# Minibinder substitutions against a phage C-terminal domain protein

The target is a conserved phage C-terminal domain-containing protein from Adlercreutzia equolifaciens.

Target sequence: QEQETRPAEPPEPSVFDVAEPSDEDVRRVVSCINRVARKRLSADTPSVREPIAIRLAQGRTVDELCSVATCKARQWAGWEQAKARLVPKTLFGRKFDEYLADAEEGGGSDAEDERYSGAW

Starting binder: QSIAREFAEALRSQGFPASSYDIILPGYRIVREAKRNGGRMSRRDRRALRRAVRRLRRMRRRAAQ

In silico complex, binder last:
Amino acid sequence: QEQETRPAEPPEPSVFDVAEPSDEDVRRVVSCINRVARKRLSADTPSVREPIAIRLAQGRTVDELCSVATCKARQWAGWEQAKARLVPKTLFGRKFDEYLADAEEGGGSDAEDERYSGAW
Amino acid sequence: QSIAREFAEALRSQGFPASSYDIILPGYRIVREAKRNGGRMSRRDRRALRRAVRRLRRMRRRAAQ
Repeated sequence: QEQETRPAEPPEPSVFDVAEPSDEDVRRVVSCINRVARKRLSADTPSVREPIAIRLAQGRTVDELCSVATCKARQWAGWEQAKARLVPKTLFGRKFDEYLADAEEGGGSDAEDERYSGAW
Repeated sequence: QSIAREFAEALRSQGFPASSYDIILPGYRIVREAKRNGGRMSRRDRRALRRAVRRLRRMRRRAAQ
């Protein structure tokens, strides 16, 4: 037999133990963004899916991601180019920690006026 | 324990600076590709993932100071 001459390295079974965000959770976040930003993003598009999936894989919840999107959609409502920025790459990318902190500070109804105090 | 598990554990840590996204994304893609390839990961991808884990851990230590 060939087992003595070909010691193949086995697959890394633990890679399957790495939890991946469910497709359902990703779709829930995309649906939220589409609603609050009036968009038609697809969860199948890599540039849409990847930023969401990464934050969920880090342990963030669908509710946290949706809060960020809702908060920014509200804060940027008067800005003409806001629609182009209300996408996962911007919302969950390099400034995500800042945006999440903003959403958590104004997690009640009082948060809707934060844009005037933050001056942007 | 495998490098893929170490990467997943590093991802679940809090306190990473915003710039960590540029390190996380390539690593995430490596893990996804390995899952599609029956759990197999090239030596090059394994080294890249190990470097990503090291960078994430360094960033976490600096953020904790």

None of these binders has been made or tested, and all structures and binding effects are computed predictions.

## Helix 2 and the binder's N-terminal end

Relative to the starting design, Y to W at position 21 is predicted to favor complex formation. The tyrosine packs against target P51, I54 and G93; tryptophan keeps these and also reaches R55 and R94, probably because its larger ring covers more of the patch. Binder A4 also meets target S14, and binder R43 pairs with target E9. This variant becomes the reference, the design to beat.

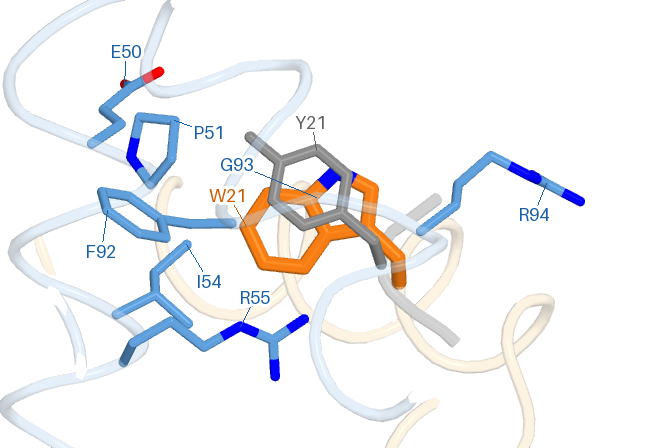
Y to W at position 21, with the old side chain gray, the new one orange and target residues, including P51, I54, R55, G93 and R94, blue. Throughout, dashed lines are the polar contacts of just the one model drawn; the text goes by what most predictions agree on, which may be fewer bonds.

With R to S at position 32, predicted binding goes up. Neither side chain holds a steady contact here, so the cause is uncertain, though binder S2 gains a hydrogen bond to target E12. The serine joins W21 in the reference.

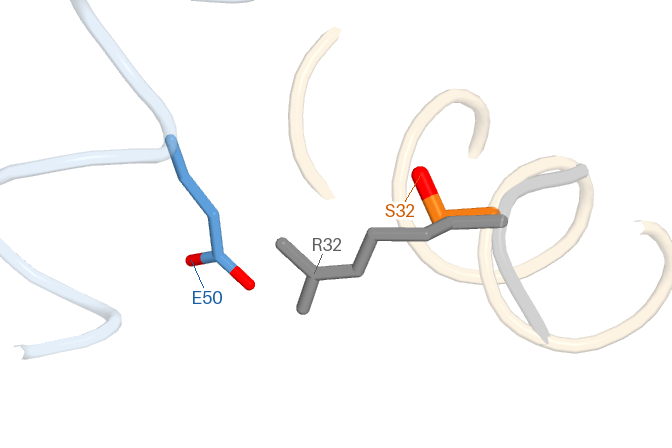
R to S at position 32, shown with target E50.

Substituting S to N at position 2 should make no real difference to predicted binding. The serine hydrogen-bonds to target E12 and S14, which asparagine only grazes, while binder M41 picks up packing against E12. Those bonds seem dispensable, and the reference stands.

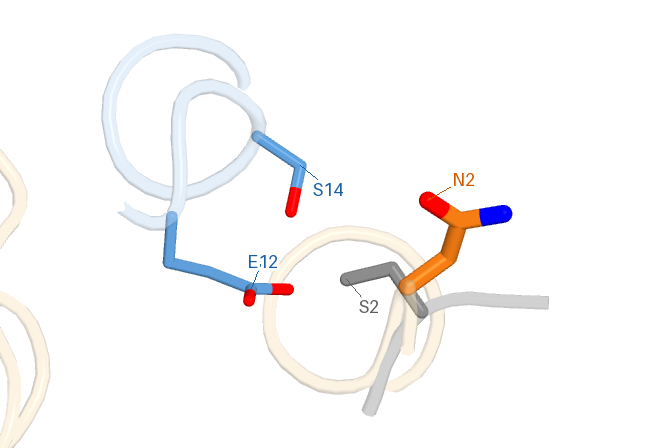
S to N at position 2, beside target E12 and S14.

The variant combining S to N at position 2 with A to G at position 18 shows essentially unchanged predicted binding. N2 again gives up the hydrogen bonds, and glycine lacks the methyl group that rested on target R94. Both losses appear tolerated, but neither substitution is kept.

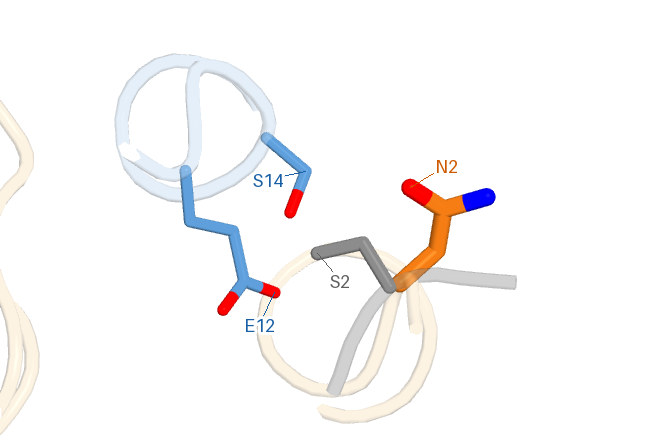
S to N at position 2 in the double variant, with target E12 and S14.

S to P at position 19 is predicted to bind far more loosely than the reference. The serine only brushes target R94, and the proline instead skims R55, Q58 and D97. Proline restricts the backbone and lacks an amide hydrogen, so it may shift how the start of helix 2 sits.

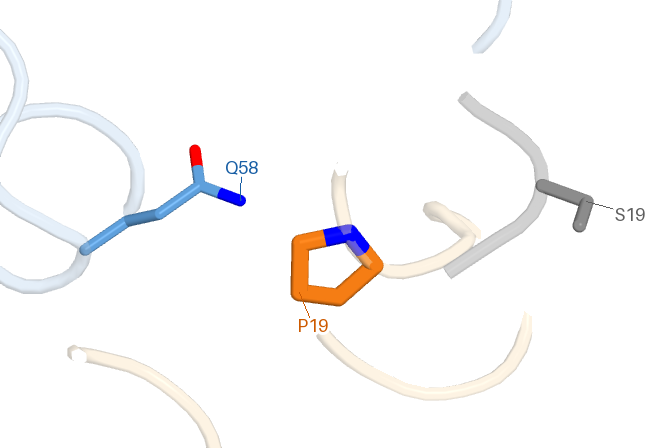
S to P at position 19 near target Q58, with the old binder laid onto the new pose.

Together, I to P at position 3 and A to G at position 18 are predicted to favor the complex. The contacts do not explain it: binder I3 scarcely reaches target E12, P3 has no steady partner, and G18 loses packing on target R94. Proline may suit the start of helix 1, but neither substitution is tried alone. Both enter the reference.

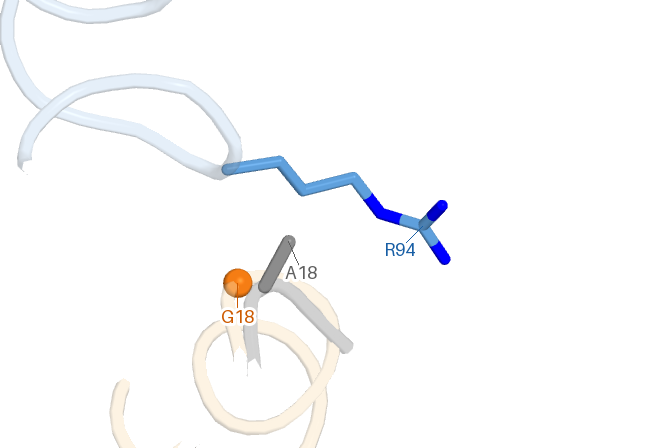
A to G at position 18, next to target R94.

## Facing the target's acidic and nonpolar side chains

For L to I at position 25, predicted binding is down. Leucine packs against target E50 and I54, whereas isoleucine hardly reaches either. Branching closer to the backbone probably puts the same bulk in a less useful place, so leucine stays.

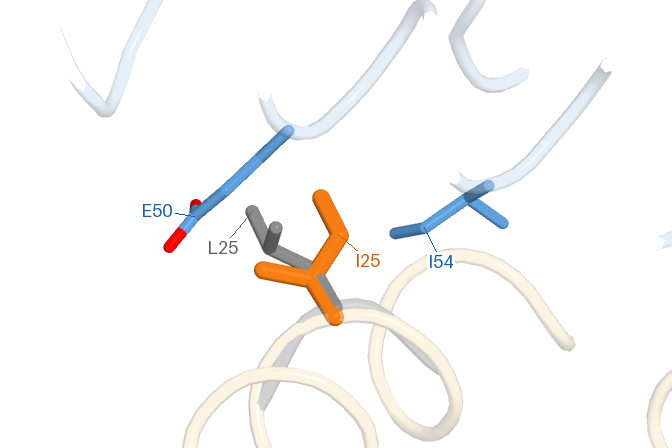
L to I at position 25, opposite target E50 and I54.

Adding Q to M at position 1 and K to R at position 35 is expected to weaken binding greatly. Position 1 has no steady contact either way. Binder K35 packs on target V15, F16 and V18, hydrogen-bonds to the V18 backbone and forms a salt bridge with E20. Arginine keeps the polar links and adds one to the V15 backbone, but stops packing on the valines, and binder A34 loses V15 too. That lost packing is a plausible cost, though the pair does not separate the two substitutions.

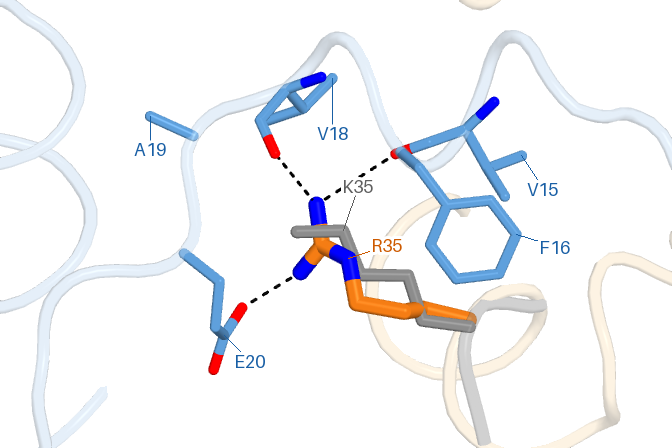
K to R at position 35, among target V15, F16, V18 and E20.

The variant with R to Q at position 5 shows poorer predicted binding. Glutamine still packs on target S14 but, being neutral, cannot keep the salt bridge to D17. Binder A4, A8 and Y28 also lose packing on target S14, D17 and V18, respectively, suggesting that the charge pair steadies its surroundings.

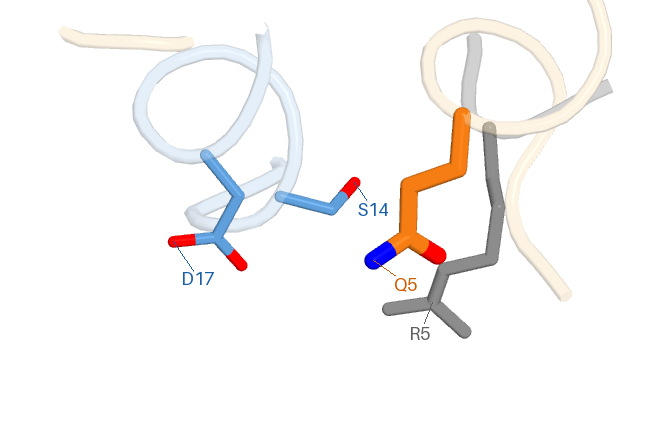
R to Q at position 5, with target S14 and D17.

K to R at position 35, on its own, is predicted to be looser than the reference. Arginine retains the salt bridge to target E20 and this time packs on V15, but again loses packing on V18, while binder L25 slips off target E50. Lysine's slimmer tip seems to fit better than a broad guanidinium group.

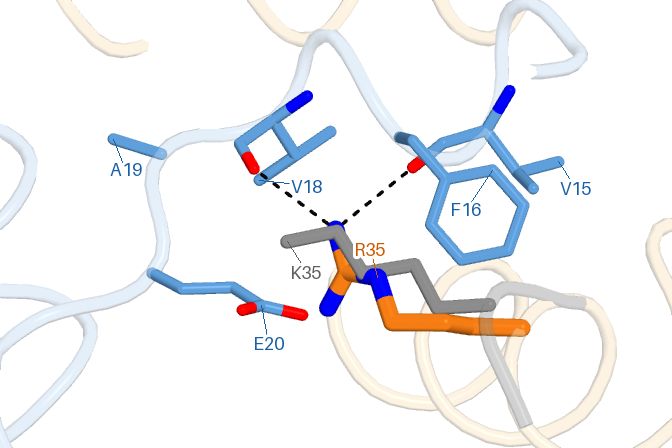
K to R at position 35 alone, with target V15, F16, V18 and E20.

## Helix 3 and the loop before it

Relative to the reference, R to K at position 55 of the binder is predicted to disfavor the complex. Neither residue steadily touches the target, so the contacts offer no explanation.

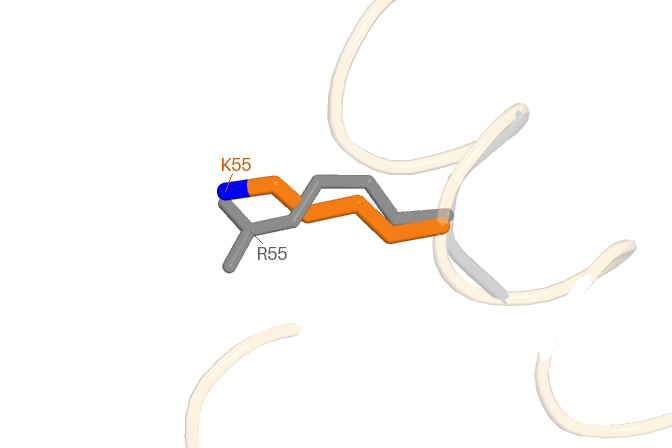
R to K at position 55 of the binder, with no target residue close enough to draw.

With R to M at position 40, predicted binding is about flat. Methionine keeps the packing on target P11 but drops the hydrogen bond to the E9 backbone, and binder S2 loses its bond to target S14. A long nonpolar chain seems sufficient here, but the reference keeps arginine.

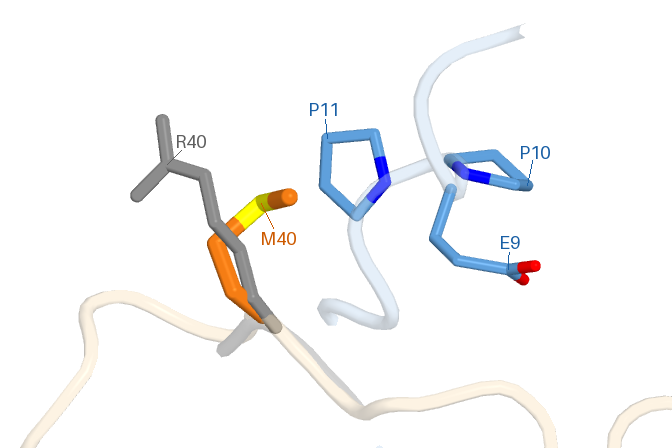
R to M at position 40, alongside target E9, P10 and P11.

## Packing along helices 1 and 2

Substituting W to L at position 21 should make predicted binding much weaker. Leucine still meets target P51, I54 and G93 but falls short of R55 and R94, and binder K35 loses packing on target V18. Tyrosine reached the same residues as leucine, which suggests that the indole's extra breadth is what counts.

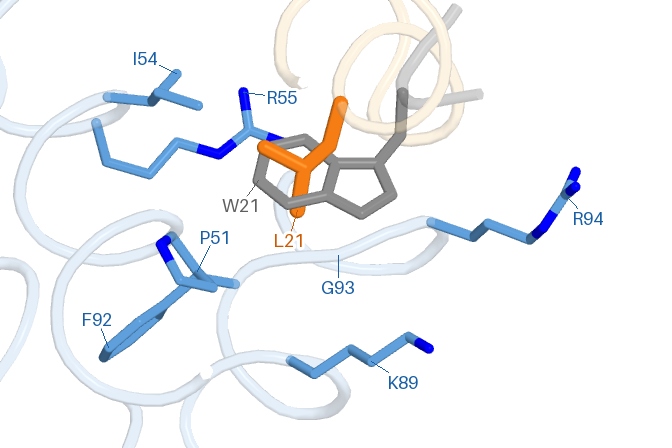
W to L at position 21, with target P51, I54, R55, G93 and R94.

The variant with S to N at position 2 and A to W at position 8 shows poorer predicted binding. N2 trades its hydrogen bond to target S14 for packing. Binder A8 sits against target D17 and V18; tryptophan leaves D17, keeps V18, reaches E20 and A57, and hydrogen-bonds to the A19 backbone. However, binder Y28 and V31 lose target V18, and V31 also loses V15. Since asparagine alone was neutral in an earlier reference, the likelier cause is the bulky ring displacing its neighbors.

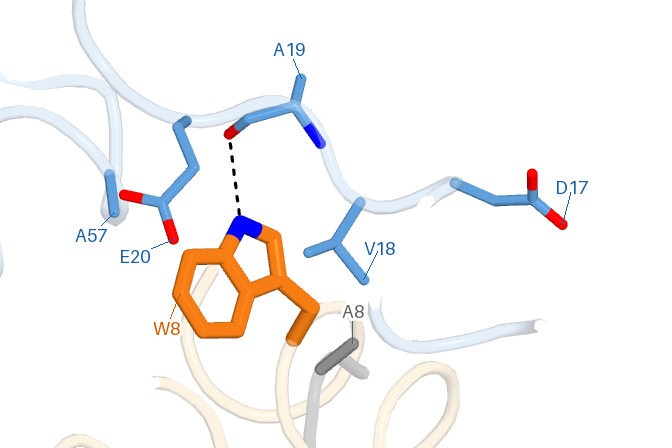
A to W at position 8, with target D17, V18, A19, E20 and A57.

F to L at position 16 of the binder, with K to R at position 35, is predicted to be looser than the reference. Position 16 only grazes target D97 in either form. R35 again gives up packing on target V15 and V18, while binder A8 loses target D17 and binder Y28 loses V18. Arginine alone was comparably unfavorable, so there is no sign that leucine helps.

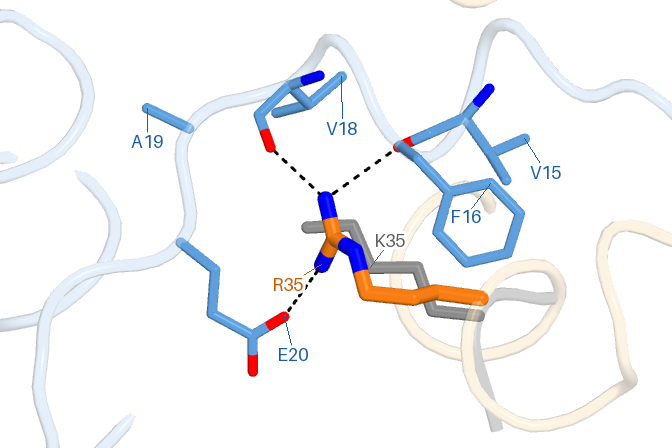
K to R at position 35 in the double variant, with target V15, F16, V18 and E20.

Together, A to V at position 8 and Y to F at position 28 are predicted to disfavor the complex strongly. Binder V8 keeps target V18 but loses D17, and binder F28 keeps target A53 and I54 but loses V18. Binder A4 also leaves target S14. Either the added branching or the missing hydroxyl could upset the fit around V18.

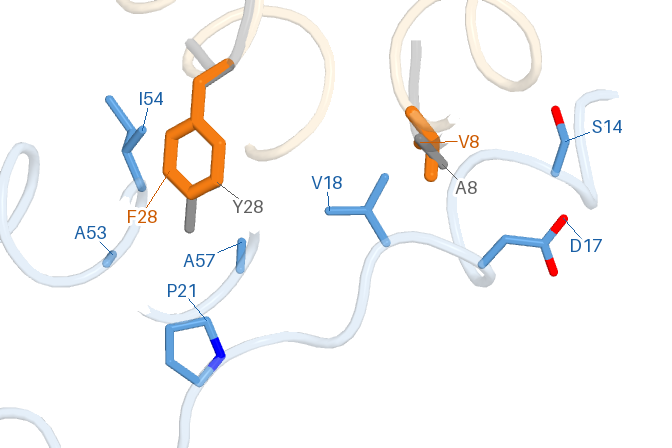
A to V at position 8 and Y to F at position 28, with target D17, V18, A53 and I54.

With A to K at position 8 and L to P at position 11, predicted binding falls sharply. The reference packs A8 on target D17 and V18 and L11 on target Q58, but the variant cannot be placed reliably, so its contacts are unknown. Proline could break helix 1, and lysine could crowd the alanine's site.

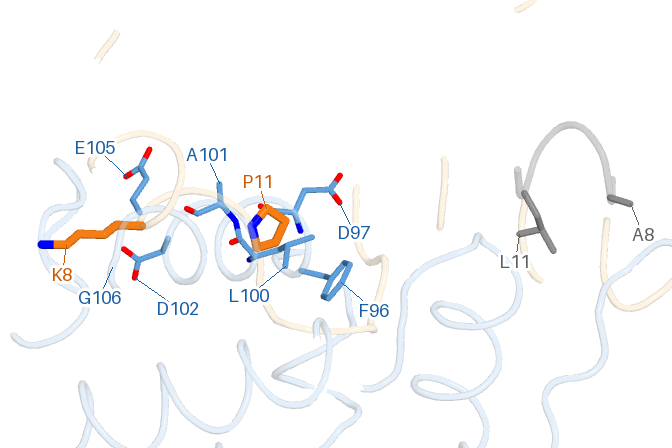
A to K at position 8 and L to P at position 11, laid onto the earlier design's pose, with target residues including F96, D97 and L100.

Substituting W to M at position 21 is expected to make binding far weaker. Methionine packs only on target I54, losing P51, R55, G93 and R94, and binder S2 loses its hydrogen bond to target S14. A flexible nonpolar chain apparently cannot replace the broad, flat ring.

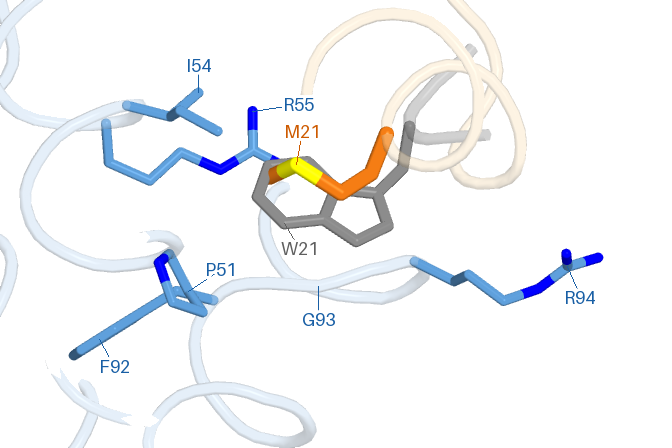
W to M at position 21, with target P51, I54, R55, G93 and R94.

## What the target wants from a binder

The best design carries I to P at position 3, A to G at position 18, Y to W at position 21 and R to S at position 32. Its interface is modelled confidently, and it is predicted to bind far better than the starting design.

Final binder: QSPAREFAEALRSQGFPGSSWDIILPGYRIVSEAKRNGGRMSRRDRRALRRAVRRLRRMRRRAAQ

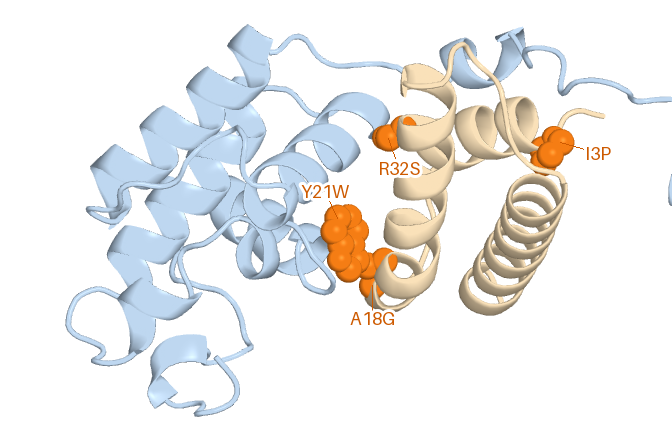
The whole final complex, with the target pale blue, the binder pale orange and side chains that differ from the start as orange spheres.

The predictions favor a binder that covers two nonpolar patches. Around target P51 and I54, they favor tryptophan at binder position 21, reaching R55 and R94, with leucine at 25. Around target V15 and V18, they favor lysine at binder position 35, lying along the valines and pairing with E20. Keeping binder A8 and Y28 also looks preferable, though both are changed only in double variants.

Positive charge at binder position 5 is favored opposite target D17. Binder R29 and R46 pair with target E50 and E12, and binder D22 with target R94, but these go untested. The hydrogen bonds from binder positions 2 and 40 look expendable.

The predictions argue against smaller side chains at binder position 21, isoleucine at 25, arginine at 35, lysine at 55 and proline at 19, and less certainly against bulk at 8 and proline at 11.